# Shaping a minibinder against an Hpt domain

Our starting design is an 87-residue minibinder that lays its second and third helices against the target, an Hpt domain-containing protein from unclassified Lachnospiraceae. We have no laboratory measurements here: every structure and every verdict comes from computation.

The target, possibly one domain of a larger protein: MDLQTKMRLERLGMDVPSTLARFLDNEKMLIKFLKKFEADDNMVKLTAAIKGGDVKTAFEAAHVLKGISANLSLGNLNTLISEQTELLRKEHLTQAGKMLPEVQEAYDEAKQIISILKV

The starting design: SFDVSGFSAEDLRLIKRLMLEILEDLLDYFKKVGDEDNVELTEDFIEMIEDVDFEDEDNREKVEDLIDTFFMFFYFVIEYIESRLKQ

Predicted complex (target, then binder):
């Protein structure tokens, strides 16, 4: 993996050596899975569900984002979405809603960086 | 994260076989729809799984990582299919 790609992924909170080890050192496969995350619509679902007061749908979307961000080692997003998921599990919708700007910002940064990665 | 500590060698052999069978069916699907990027990804993933002995206790962490990755891949496939049905 070249230094520029490594630095970009580190900005997302990724431990690149341990993440590559999880993918058996297959950089190409890691990047392909990151590209699939870019097309995922759970952030849109999460935002709409929180604004609509639908805590069950919000929890389901957050839980998926938590799982995917953990598997792809998107540490900045995963930290925030993990906290928001717990708030939603406890049905603390207002507190979860207050986290939306931070979660959205981490998600948008991940998408921006992933969009410029070359397979 | 998937935990295989309670699985027998026979269970792990079965899990590997089922994962590969599902991936081979997905490979045929992507070839049929002409999605070359997903064909290549699925072929690479099949090879990665084939190269790991699931019954070797030294590979336990690798096996758990492969199973986690398989579930994430399958989730993305479901999203792929859903998006095509909405077209």
């Amino acid at each position: 993996m070249d230094l520029q790609t490594k630095m970009r992924l580190e900005r997302l909170g990724m431990d690149v050596p341990s993440t590559l080890a999880r993918f058996l050192d297959n950089e190409k496969m890691l990047i392909k899975f990151l590209k699939k995350f870019e097309a995922d619509d759970n952030m849109v679902k999460l935002t709409a569900a929180i604004k609509g007061g639908d805590v069950k749908t919000a929890f389901e979307a957050a839980h998926v984002l938590k799982g995917i961000s953990a598997n792809l080692s998107l540490g900045n997003l995963n930290t925030l979405i993990s906290e928001q998921t717990e708030l939603l599990r406890k049905e603390h919708l207002t507190q979860a809603g207050k986290m939306l700007p931070e979660v959205q910002e981490a998600y948008d940064e991940a998408k921006q960086i992933i969009s410029i990665l070359k397979v | 994260s998937f935990d295989v500590s309670g699985f027998s060698a026979e269970d792990l052999r079965l899990i590997k076989r089922l994962m590969l069978e599902i991936l081979e069916d997905l490979l045929d699907y992507f070839k049929k729809v002409g999605d070359e990027d997903n064909v290549e990804l699925t072929e690479d993933f099949i090879e990665m799984i084939e190269d790991v002995d699931f019954e070797d206790e030294d590979n336990r962490e690798k096996v758990e990582d492969l199973i986690d990755t398989f579930f994430m891949f399958f989730y993305f496939v479901i999203e792929y299919i859903e998006s095509r049905l909405k077209q």

From helix 2, the binder's L41, F45 and M48 gather around the target's M29, while N38 and E40 pair with target lysines. From helix 3, the binder's T69, M72, F73 and F76 surround the target's F33. We compare each mutant with the reference, the best design up to that point, and every change refers to a binder residue.

## The surface around the target's F33

We begin with F73I, where the original phenylalanine rests against the target's F33. The mutant comes out far behind in the prediction. Isoleucine still touches F33, and the binder's M48 picks up the target's N26, so the contacts alone do not explain the loss. Perhaps a short, branched side chain fills the space less well than a ring.

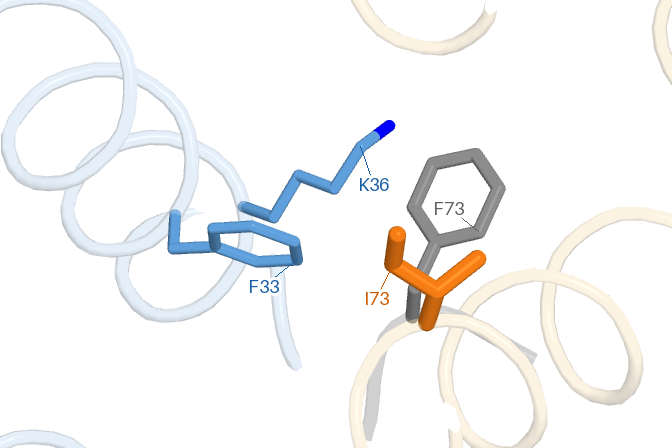
F73I beside the target's F33 and K36, with the old side chain gray, the new one orange and target residues blue. Each close-up shows one of several predicted models, with close polar atoms joined by dashes; the text counts only contacts that most of the models share.

Now take L41V+D65E. The leucine spans the target's M29, K32, F33 and K36, and the aspartate lies against its R22. This pair is predicted to bind more weakly. Glutamate stays with R22, but valine no longer reaches M29 or F33. That lost hydrophobic contact is a plausible cause, though we cannot separate the two changes.

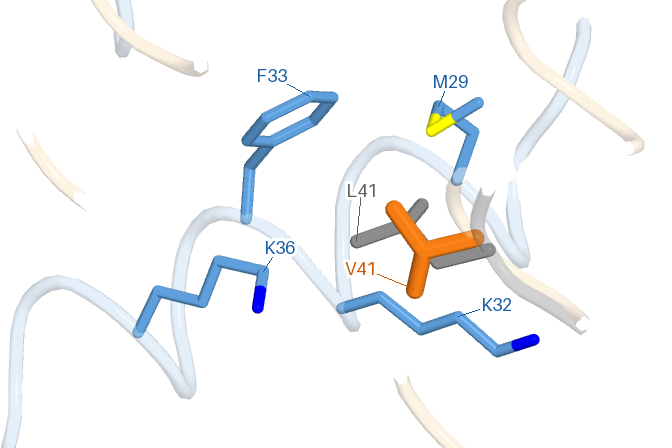
L41V with the target's M29, K32, F33 and K36.

F76M replaces a ring that touches the target's F33, K36, F37 and I68. Predicted affinity decreases. Methionine keeps K36 and I68 but loses the aromatic partners, and new contacts from helix 2 do not make up for it. The site seems to favor a broad ring over a flexible chain.

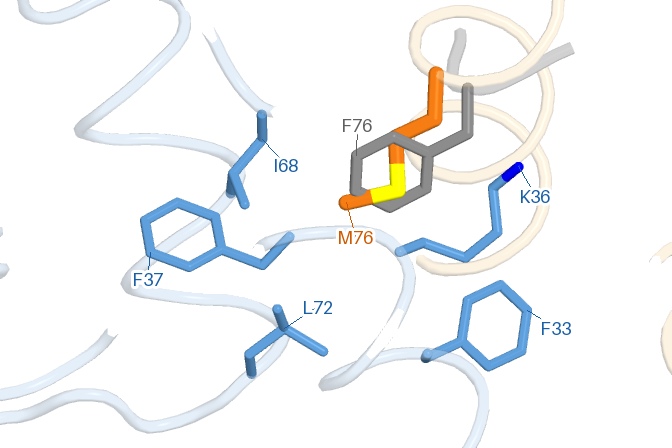
F76M among the target's F33, K36, F37, I68 and L72.

## The rim near the target's K28, K32 and R22

With E40Y we swap a glutamate that forms salt bridges to the target's K28 and K32. The modelled interface deteriorates sharply. Tyrosine only grazes K32, and farther in, the binder's L41 loses the target's K36 and its F76 loses F37. A neutral ring apparently cannot replace a negative charge between these lysines.

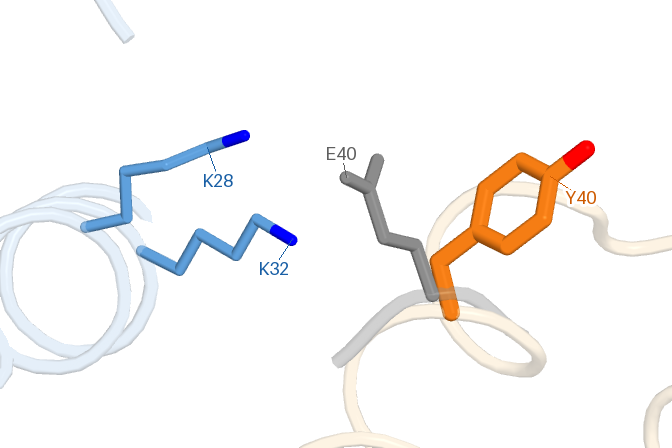
E40Y facing the target's K28 and K32.

D65Y also trades an acid for tyrosine, this time one lying against the target's R22. The mutant comes out ahead in the prediction and becomes our reference. The ring covers both R22 and A21, and the binder's M48 gains the target's F23. The aspartate had no salt bridge to lose, and a flat ring probably buries more of this surface.

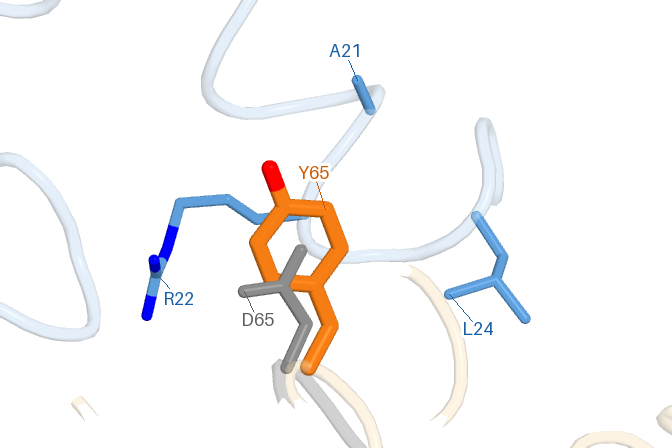
D65Y alongside the target's A21, R22 and L24.

Next is D68E, lengthening an aspartate that, in this reference, is salt-bridged to the target's R22. Predicted affinity is essentially unchanged, so we keep D68. Glutamate preserves the bridge, and the binder's Y75 adds a hydrogen bond to the target's D40. Either acid seems able to reach the arginine.

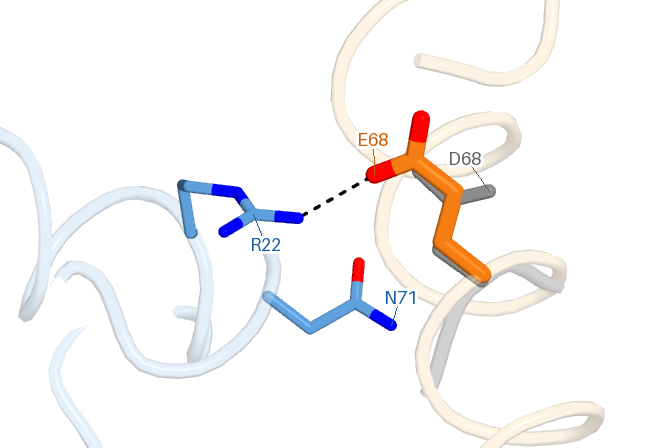
D68E near the target's R22 and N71.

Back on helix 2, N38K+F45D alters an asparagine hydrogen-bonded to the target's K36 and a phenylalanine touching its M29. The pair falls far behind in the prediction. The model cannot place this binder reliably, so there are no new contacts to read. Lysine might repel K36, and aspartate would bring charge to a greasy patch; either or both could be responsible.

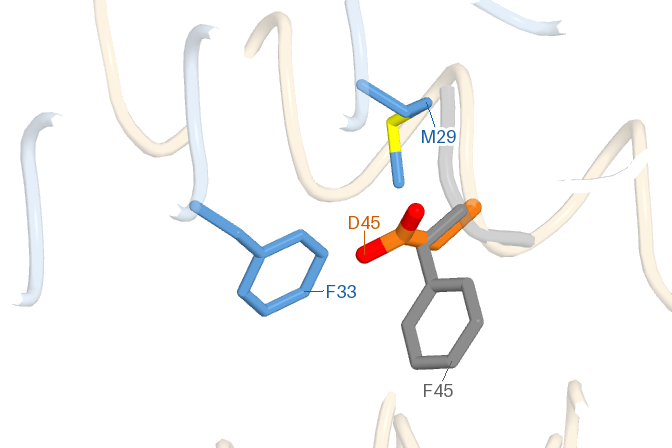
F45D near the target's M29 and F33, with the mutant superimposed on the earlier design's pose.

D68Y returns to the aspartate paired with the target's R22. This mutant is predicted to bind much more weakly. Tyrosine hydrogen-bonds to the backbone of the target's G67 and leans on N71, but the salt bridge is gone. Since glutamate was tolerated, charge is probably what matters here.

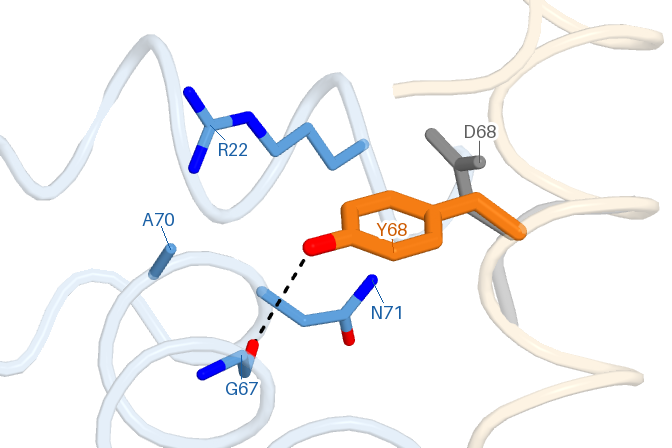
D68Y with the target's R22, G67, A70 and N71.

## Along helix 3

Consider T69L, at a small polar residue touching the target's F33. The modelled interface improves, and we carry L69 forward along with Y65. Leucine meets the target's F23 instead, while the binder's M48 gains N26 and its Y75 and E79 engage D40. A larger, nonpolar side chain likely suits this aromatic neighborhood better than a hydroxyl does.

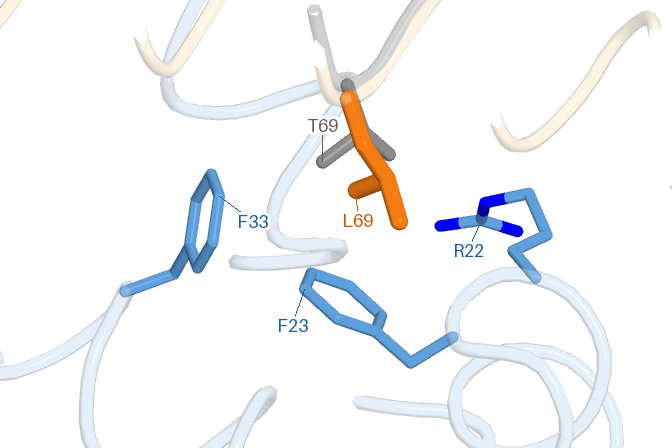
T69L beside the target's R22, F23 and F33.

F76I+E79H changes two neighbors. The ring currently touches the target's K36, F37 and I68; the glutamate hydrogen-bonds to its N42, close to the like charges of D40 and D41. Predicted affinity decreases steeply. Isoleucine retains only K36, histidine merely brushes V64, and the binder's Y75 loses its hydrogen bonds. The earlier methionine result makes the missing ring a suspect, but histidine may contribute too.

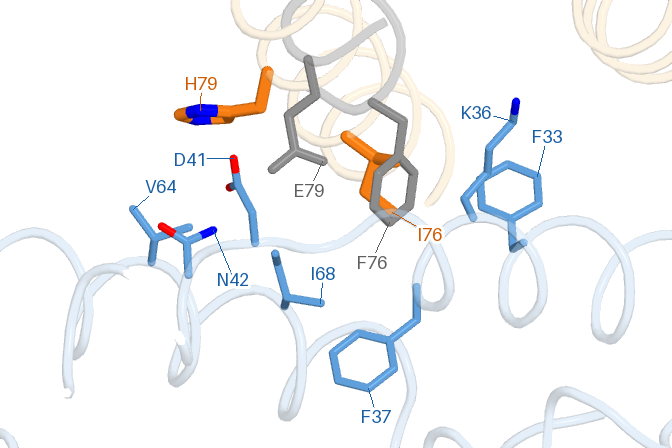
F76I and E79H with the target's F33, K36, F37, D41, N42, V64 and I68.

In L69M+F73H, the outgoing leucine contacts the target's F23 and the outgoing phenylalanine its F33. The modelled interface deteriorates badly. Methionine reaches both target rings and histidine stays against F33, yet the binder's Y65 slips away from the target's A21 and L24. A polar ring may fit poorly at position 73, though this pair cannot establish that.

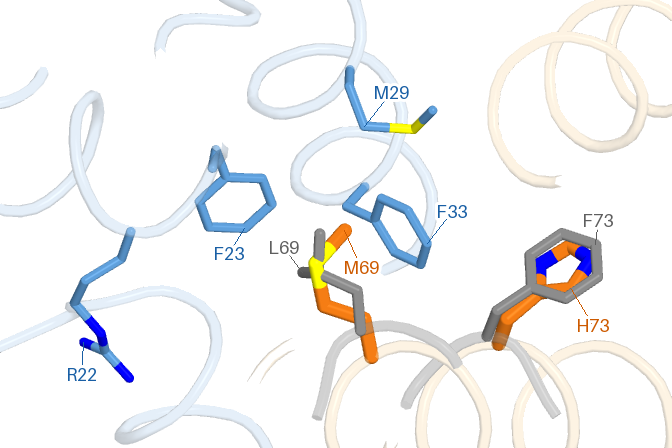
L69M and F73H near the target's R22, F23, M29 and F33.

What about E79K? It reverses the charge of the glutamate that sits by the target's D40 and D41 and hydrogen-bonds to N42. The mutant comes out about level in the prediction, and E79 stays. Lysine makes a salt bridge to D41, but gives up the N42 bond and approaches the target's positive K45. The gains and losses may simply cancel.

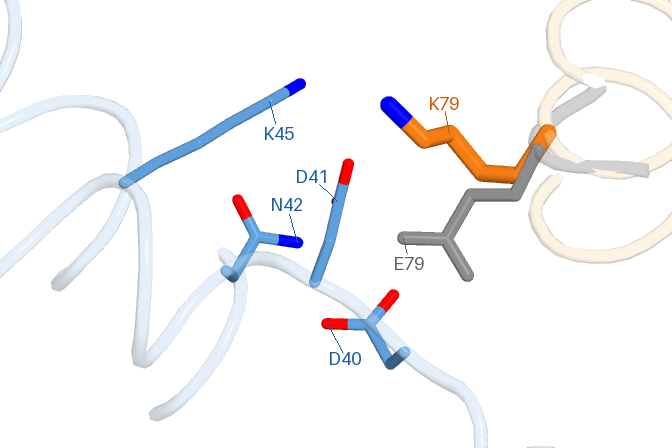
E79K among the target's D40, D41, N42 and K45.

## The central patch and its borders

L41F+M72L acts on both helices. The leucine currently touches the target's M29, K32 and F33, and the methionine touches the target's F33, N71 and L72. The pair is predicted to bind more tightly, so both changes enter the reference. Phenylalanine extends its reach to K36, and the binder's F45 regains M29, although the new leucine loses the target's L72 and a few contacts elsewhere lapse. A snugger central fit is a reasonable guess, but neither change can take the credit alone.

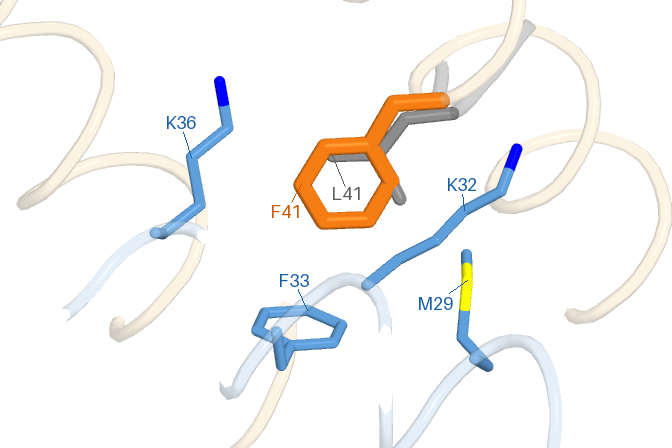
L41F against the target's M29, K32, F33 and K36.

E40W revisits the glutamate bridging the target's K28 and K32. Predicted affinity decreases. Like tyrosine before it, tryptophan forfeits the salt bridges and makes only glancing contact with K32. That strengthens the case that this spot calls for charge rather than aromatic bulk.

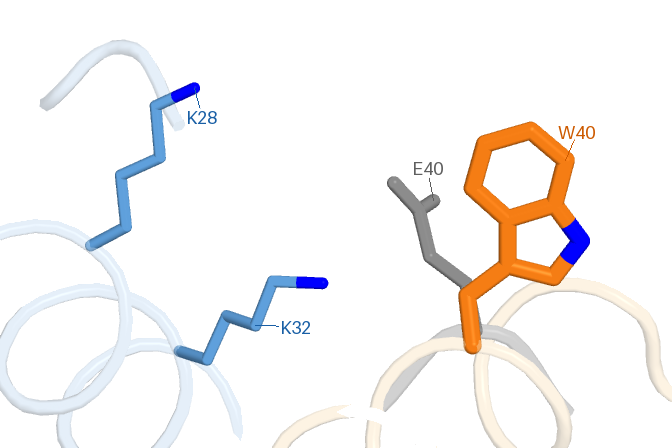
E40W facing the target's K28 and K32.

Now Y75V+S83K. The tyrosine hydrogen-bonds to the target's N42 and rests on V64 and I68, while the serine has no lasting target contact. The modelled interface holds roughly steady, and we keep the reference. Valine retains only I68, and lysine hydrogen-bonds to the backbone of the target's A39. With other contacts coming and going across the interface, several small effects may be offsetting each other.

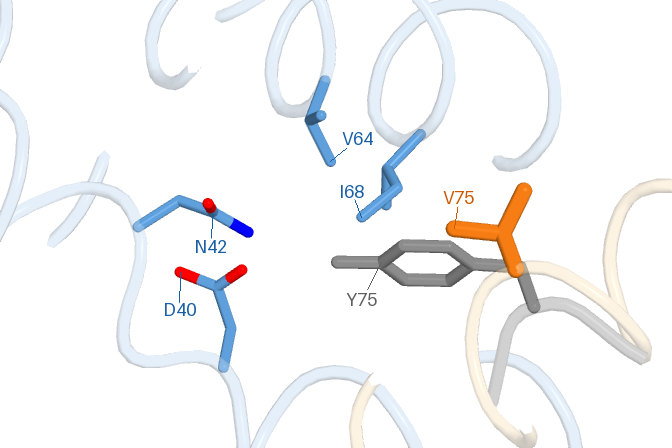
Y75V with the target's D40, N42, V64 and I68.

S83K by itself replaces only that unengaged serine. Again, predicted affinity hardly moves, and S83 stays. The hydrogen bond to the target's A39 reappears, but probably adds little at an exposed edge. This also suggests that lysine was not hiding a large penalty from Y75V.

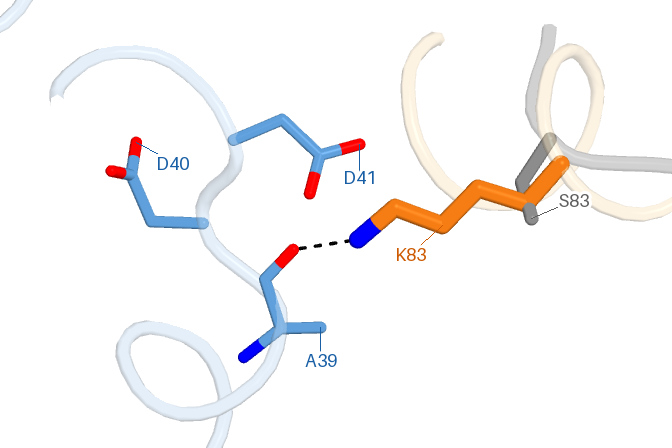
S83K near the target's A39, D40 and D41.

F41M+L66V changes the ring spanning the target's M29, K32, F33 and K36, and a leucine touching its L24. The mutant draws about even in the prediction, leaving the reference in place. Both new residues keep the same partners, although the binder's D44 loses a salt bridge to K32 and some contacts near L24 shift. Position 41 may need hydrophobic reach more than a ring as such.

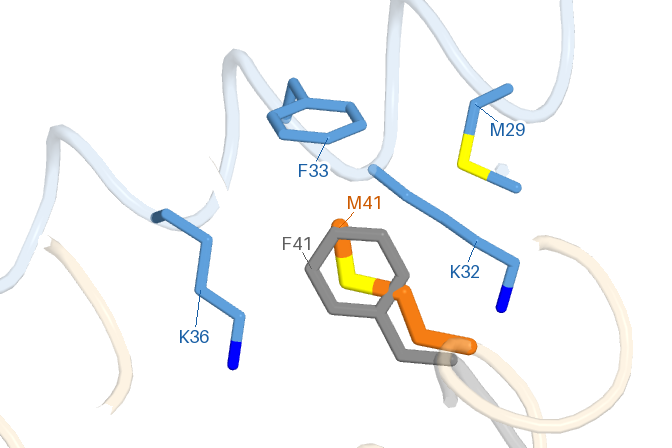
F41M against the target's M29, K32, F33 and K36.

## What the target wants

The best design overall carries L41F+D65Y+T69L+M72L. It comes out far ahead of the start in the prediction, and its interface is modelled with confidence.

Its sequence: SFDVSGFSAEDLRLIKRLMLEILEDLLDYFKKVGDEDNVEFTEDFIEMIEDVDFEDEDNREKVEYLIDLFFLFFYFVIEYIESRLKQ

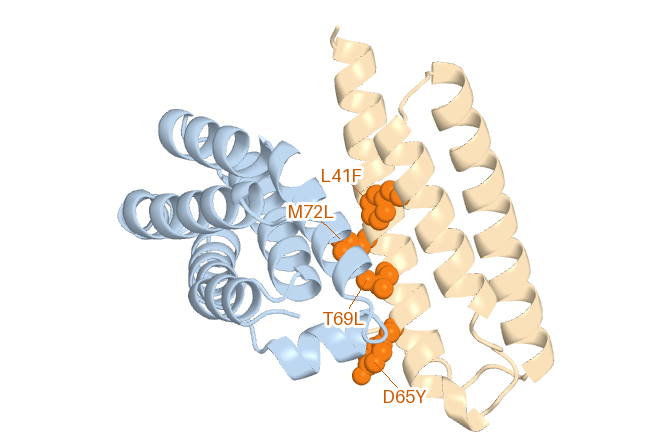
The final complex, with the target pale blue, the binder pale orange and the side chains that differ from the start as orange spheres.

The predictions favor a hydrophobic center over the target's F23, M29 and F33. Keep phenylalanine at binder positions 73 and 76, where every mutant with a replacement fell behind. Give position 41 a long nonpolar side chain, such as phenylalanine or methionine. Leucine is favored over threonine at 69, and tyrosine at 65 covers the target's A21, R22 and L24. The binder's F45, M48 and L72 complete this surface, though none was changed alone.

Around that center, the predictions favor acids paired with the target's positive residues: glutamate at binder position 40 for K28 and K32, supported by D44, and aspartate or glutamate at 68. The evidence at 68 comes from earlier references, since its bridge to R22 is not among the final design's contacts. Binder positions 75, 79 and 83 look more forgiving, and extra polar contacts there bring no clear predicted gain.

The predictions argue against trading those paired acids for aromatic rings and against shortening the central side chains to valine or isoleucine. More tentatively, they also disfavor putting charged or polar groups into the hydrophobic center.